A binder at this site on the plasmid stabilization system protein from Oscillospiraceae faces a mixed chemical problem. The surface is mostly helical, with aliphatic side chains lying among charged ones and an aromatic loop alongside, so an antibody Fv must bury hydrocarbon without stranding polar groups. All structures and binding changes described here come from computational prediction rather than laboratory measurement.

Target sequence: MDYRIRYLPVSRQNLDDILKYFSGFYPGTLLRFVMDQRQCIDNLRTQPLMYSVYADFPVYRHIPVGDYIVFYVVNESNRTVEIHRILNGKQNVQSILDKDIV

Starting Fv: VH: QVQLVQSGAEVRKPGASVTVSCKTSGYNFDDGLIVWVRQAPGQGLEWMGVIIVVYGKAYFAQKFKGRVTLTRDTSTSTVFMELSSLRSDDTAIYYCARHSPDSDYGDPTATLAFWGQGTLVTVSS VL: DIVMTQSPLSLPVTPGEAASISCRSSQSLLGSDGKSRLDWYLQKPGQSPQLLIYLASNRYTGVPHRFSGSGSGTEFTLKISRVEAEDVGVYYCMQNFKRYTFGQGTKVEIK

Numbering is sequential along each chain. Binder residues are marked heavy or light, and unmarked residues are the target's. Each design is built on and compared with the baseline, the best design so far.

## Heavy S100D + light F97L

This variant should bind about as well as the starting baseline. Heavy S100 in CDR-H3 only grazes L31, and aspartate finds no steady partner. In CDR-L3, light L97 lacks the phenylalanine's backbone hydrogen bond with Y26, but this has no evident net cost. Neither swap is kept.

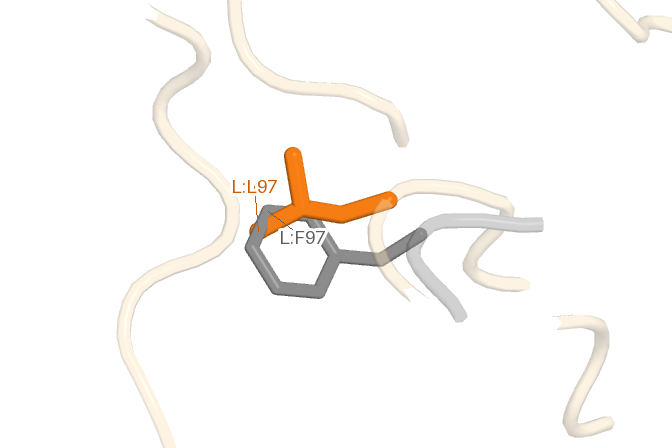
Light F97L, with no target residue near enough to draw; close-ups show old side chains in gray, new ones in orange and target residues in blue. The close-ups each come from a single predicted structure, whose polar contacts are dashed; the description keeps to bonds found in a majority of the models.

## Heavy Y59E + heavy A110L

Modelling suggests much poorer binding, and no reliable complex emerges. Heavy Y59 in CDR-H2 had rested against K20 and S23, hydrogen-bonding to the K20 backbone, while heavy A110 in CDR-H3 met P27. Losing the ring or crowding the proline could each be responsible.

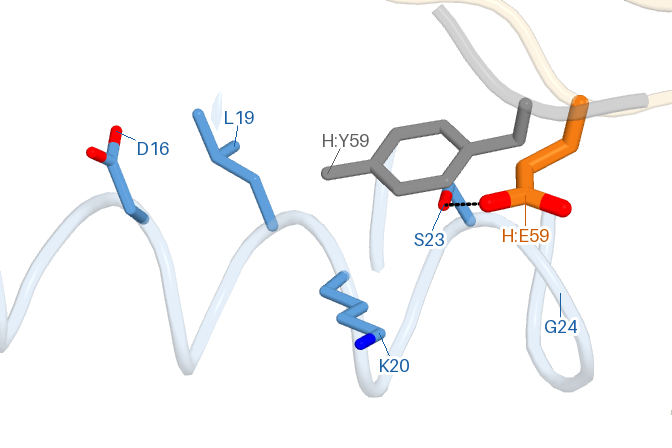
Heavy Y59E beside D16, L19, K20, S23 and G24.

## Heavy I52V + heavy P108V

The predicted verdict is stabilizing for binding. In CDR-H2, the smaller heavy V52 keeps L30 and V34 but gives up L19. In CDR-H3, heavy P108 had merely brushed Y26, whereas valine lies against L31 and R32. That added packing is a plausible source of the gain, though neither swap is isolated. Both enter the baseline.

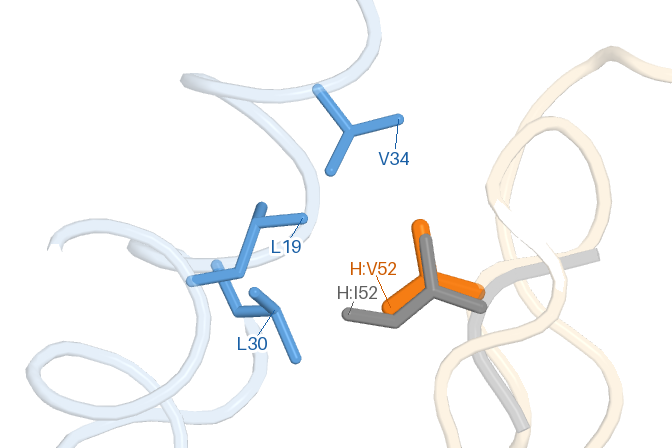
Heavy I52V with L19, L30 and V34.

## Light K98R + light R99G

In silico, this pair should lower affinity. Both CDR-L3 residues had only skimmed the target around F25. Light R98 now contacts F25 and bonds to its backbone, while light G99 remains marginal. The contacts do not explain the loss, although glycine may loosen the loop.

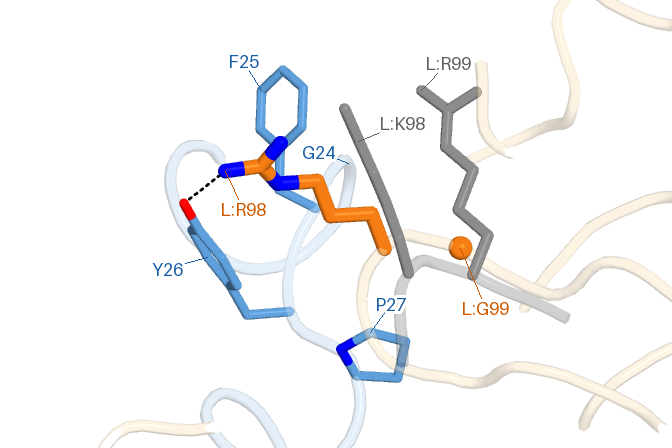
Light K98R + light R99G near G24, F25, Y26 and P27.

## Heavy Y55F + heavy H99Q

This variant should bind as well as the baseline. Without its hydroxyl, heavy F55 in CDR-H2 loses the hydrogen bond to Q37, along with an R12 contact, but still covers L15 and L19. Heavy Q99 meets L31 as histidine did. The hydroxyl appears dispensable, but the baseline stands.

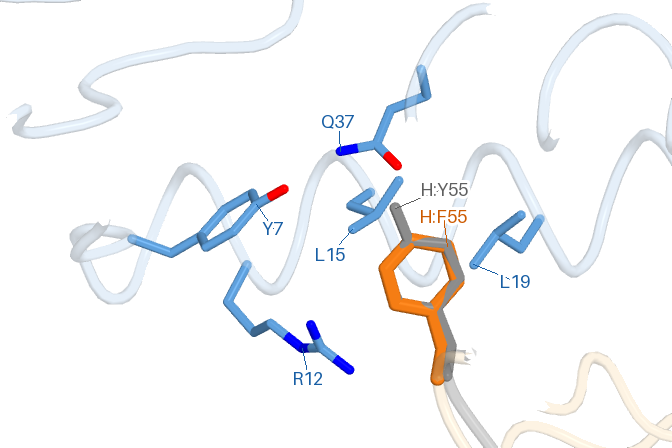
Heavy Y55F among Y7, R12, L15, L19 and Q37.

## Heavy G32Y + heavy L33I

The prediction suggests far weaker binding, with no dependable pose. In CDR-H1, heavy G32 had lain at the edge of L31, and heavy L33 against L30 and L31. Tyrosine may not fit where glycine sat, and isoleucine reshapes the adjacent contact.

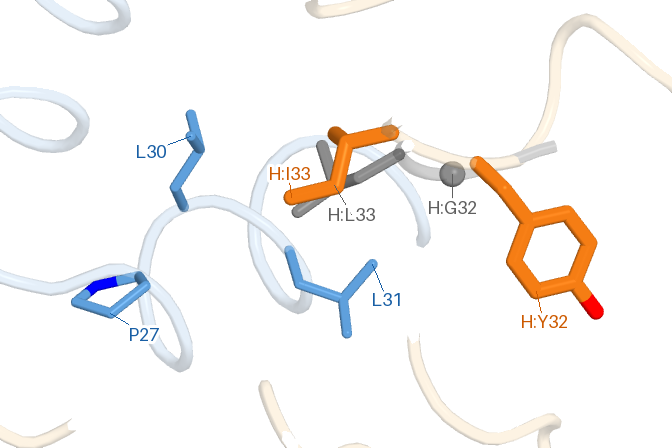
Heavy G32Y + heavy L33I near P27, L30 and L31.

## Heavy D31E + light F97K

The computed verdict is neutral. The longer heavy E31 loses the salt bridge that aspartate made with R38, and light K97 gives up the ring's packing with Y26. Neither contact seems essential, perhaps because solvent can compensate.

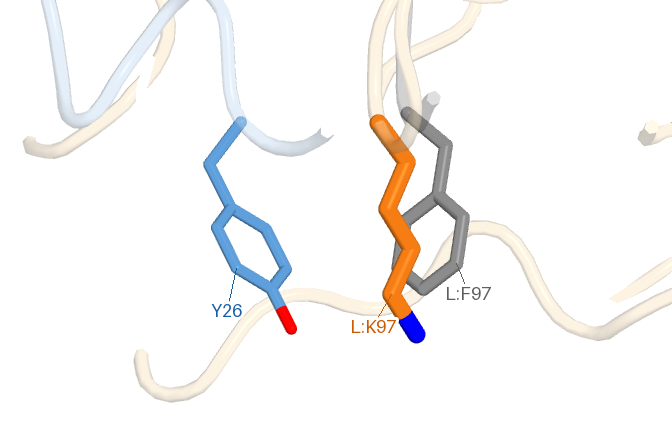
Light F97K beside Y26.

## Heavy G32Y + light K98W

In silico, this pair should sharply lower affinity, and the complex cannot be placed with confidence. Both swaps add bulky rings where contact was faint, near L31 and the F25 loop respectively. Suspicion falls on the recurring heavy G32Y, without clearing the tryptophan.

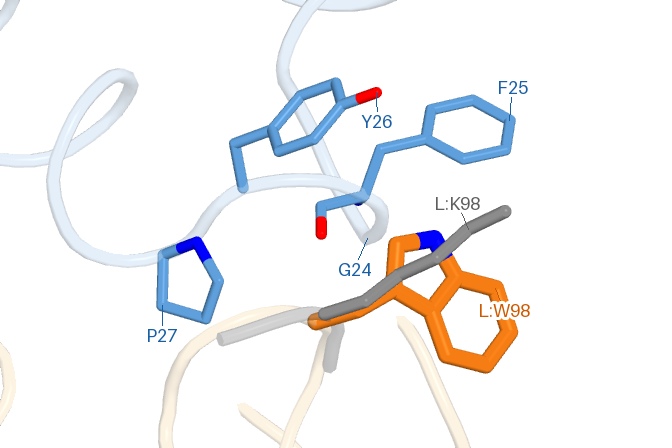
Light K98W near G24, F25, Y26 and P27.

## Light F97Y + light Y100W

This variant should match the baseline in binding. Light Y97 still lies against Y26, and light W100 against P27. Exchanging one aromatic for another preserves both contacts, with no apparent reward for extra size.

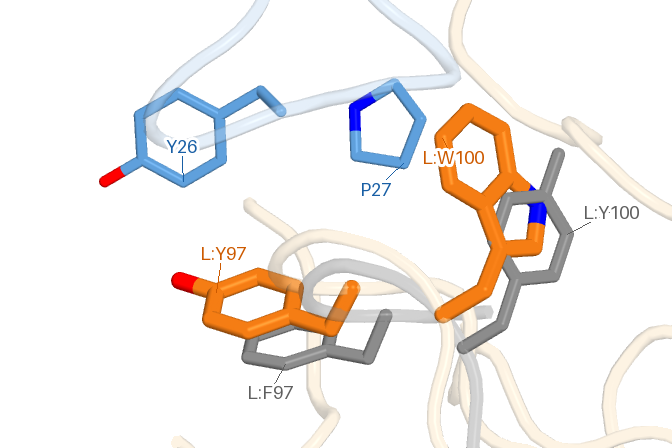
Light F97Y + light Y100W with Y26 and P27.

## Light F97V

Modelling suggests poorer binding. Valine retains only glancing contact with Y26. Leucine and lysine also lost that packing yet were tolerated in paired swaps, so the cause may be valine's short, β-branched shape and its effect on the loop.

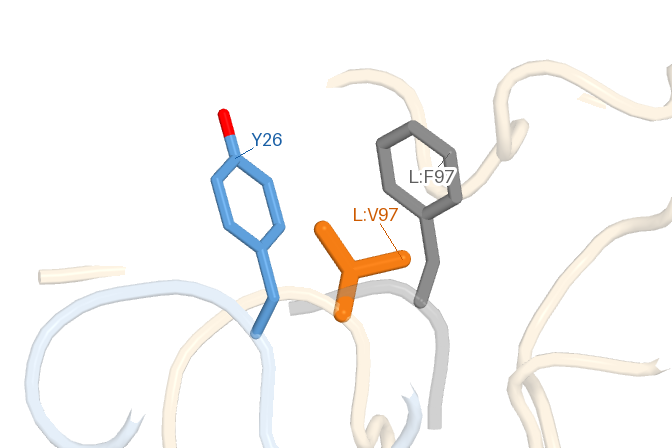
Light F97V beside Y26.

## Heavy L33I

The predicted verdict is destabilizing. Isoleucine is as hydrophobic as leucine, but branches nearer the backbone and scarcely reaches L30 and L31, so shape appears to matter. The loss is milder than with heavy G32Y added, further implicating that tyrosine.

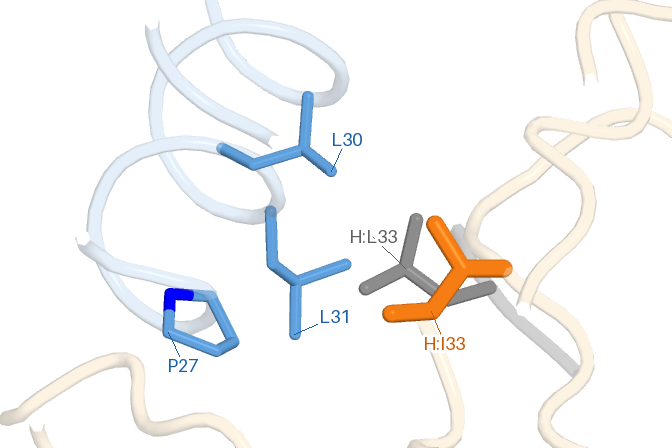
Heavy L33I facing P27, L30 and L31.

## Heavy G32D + heavy L33T

In silico, these swaps should greatly lower affinity, and no trustworthy pose remains. They bring a charge and a short polar side chain to the loop that faced L30 and L31, probably a poor match for two leucines. Their separate effects are unknown.

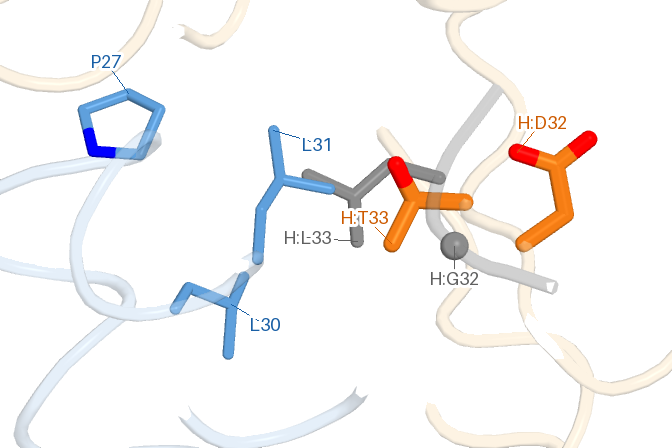
Heavy G32D + heavy L33T near P27, L30 and L31.

## Heavy Y59D

This variant should bind less tightly than the baseline. Tyrosine spanned L19, K20 and S23, whereas aspartate only brushes G24 and F25. No salt bridge with K20 forms, suggesting that a broad ring serves this stretch of helix better than a complementary charge.

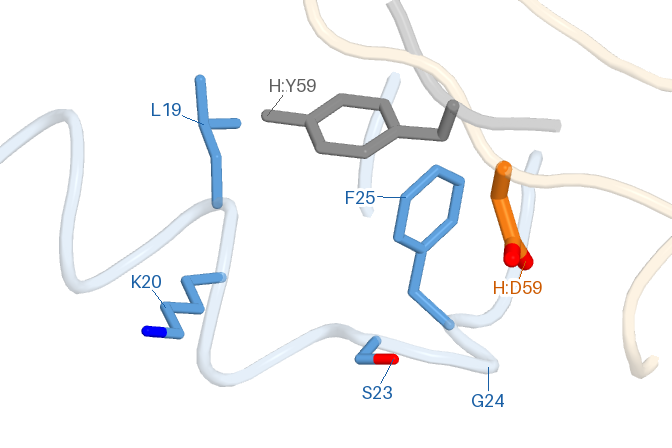
Heavy Y59D with L19, K20, S23, G24 and F25.

## Heavy Y55F + light R37K

The prediction suggests much better binding. Heavy F55 keeps L15 and L19 and loses the Q37 hydrogen bond, while a backbone hydrogen bond to R12 appears. In CDR-L1, light K37 settles against Y26, where arginine had no steady contact in the baseline. Light F97 and light R99 also regain hydrogen bonds to the backbone of Y26 and S23.

Heavy Y55F was neutral alongside heavy H99Q, which points toward the lysine or the combination, but neither swap is tested alone. Both join the baseline.

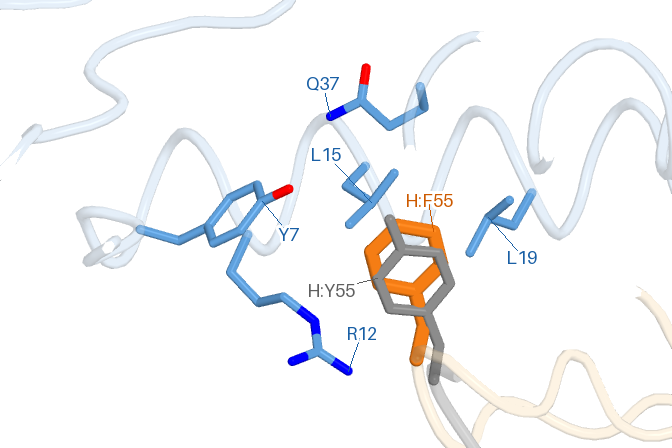
Heavy Y55F amid Y7, R12, L15, L19 and Q37.

## Heavy Y105I + light R99Y

The computed verdict is strongly destabilizing. Heavy Y105 in CDR-H3 had covered R32 and M35, with a backbone hydrogen bond to R32, and isoleucine holds neither residue. Light Y99 keeps the backbone bond with F25 but loses arginine's bond to S23. Either loss could matter, and a new salt bridge from heavy D107 to R32 does not compensate.

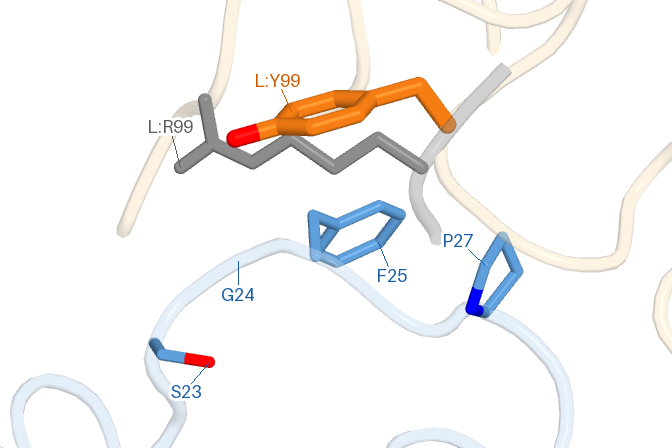
Light R99Y near S23, G24, F25 and P27.

## Heavy V54I + heavy Y59L

In silico, this pair should lower affinity substantially. Heavy I54 in CDR-H2 adds I41 to its R38 contact, but heavy L59 leaves L19 and K20 for F25, retaining S23. Light K37 and light F97 also lose their baseline interactions with Y26, though the latter packs against it instead. Removing the tyrosine again is the likelier cause, although isoleucine may contribute.

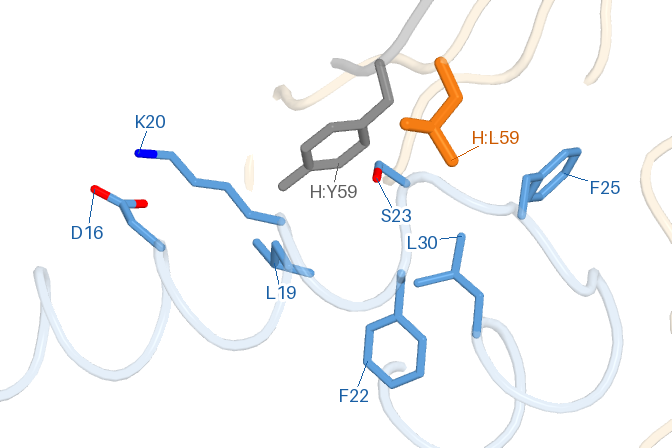
Heavy Y59L surrounded by D16, L19, K20, F22, S23, F25 and L30.

## Heavy V54L

This variant should bind more tightly than the baseline. Leucine keeps the R38 contact and extends to V34, while neighbouring heavy F55 gains I41. The longer side chain probably fills the nonpolar space along this helix more completely, and the swap is kept.

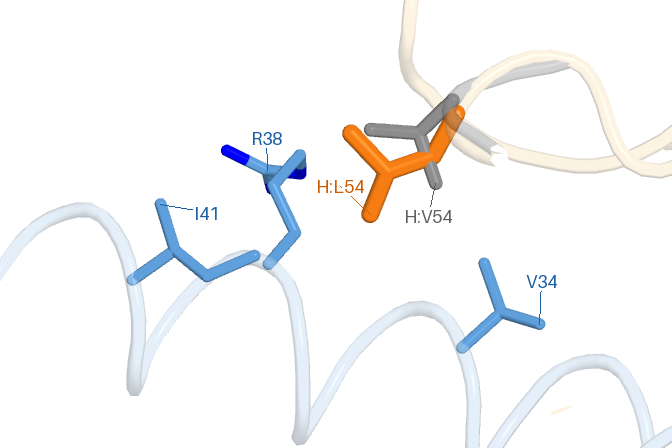
Heavy V54L with V34, R38 and I41.

## What the target asks of a binder

The best design carries heavy I52V + heavy V54L + heavy Y55F + heavy P108V + light R37K. It has a confidently modelled interface and is predicted to bind far better than the start.

Final Fv: VH: QVQLVQSGAEVRKPGASVTVSCKTSGYNFDDGLIVWVRQAPGQGLEWMGVIVVLFGKAYFAQKFKGRVTLTRDTSTSTVFMELSSLRSDDTAIYYCARHSPDSDYGDVTATLAFWGQGTLVTVSS VL: DIVMTQSPLSLPVTPGEAASISCRSSQSLLGSDGKSKLDWYLQKPGQSPQLLIYLASNRYTGVPHRFSGSGSGTEFTLKISRVEAEDVGVYYCMQNFKRYTFGQGTKVEIK

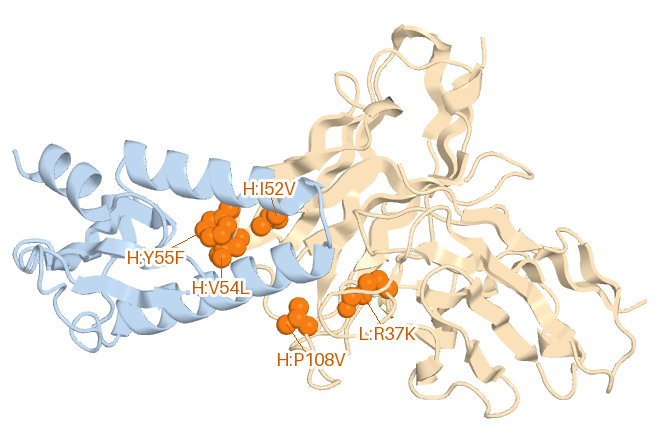
The final complex, with the target pale blue, the binder pale orange and side chains that differ from the start as orange spheres.

The predictions favor well-fitted nonpolar side chains over the target's helices. Heavy L33, V52 and L54 together cover L30, L31 and V34, and heavy V108 adds packing from G28 to R32. Heavy F55 supplies a ring for L15, L19 and I41, and heavy Y59 another for L19, K20 and S23. At the target's loop, they favor light K37 against Y26, a small heavy A110 and an aromatic at light 100 against P27, and hydrogen bonds from light F97 and R99 to the backbone. Salt bridges from heavy K57 to D16 and heavy D31 to R38 complete the interface, though the latter appears expendable.

The predictions disfavor β-branched residues at heavy 33 and light 97, and acidic or aliphatic replacements for heavy Y59. Heavy G32, heavy Y105 and light R99 are also best retained, although the evidence for each comes from paired swaps.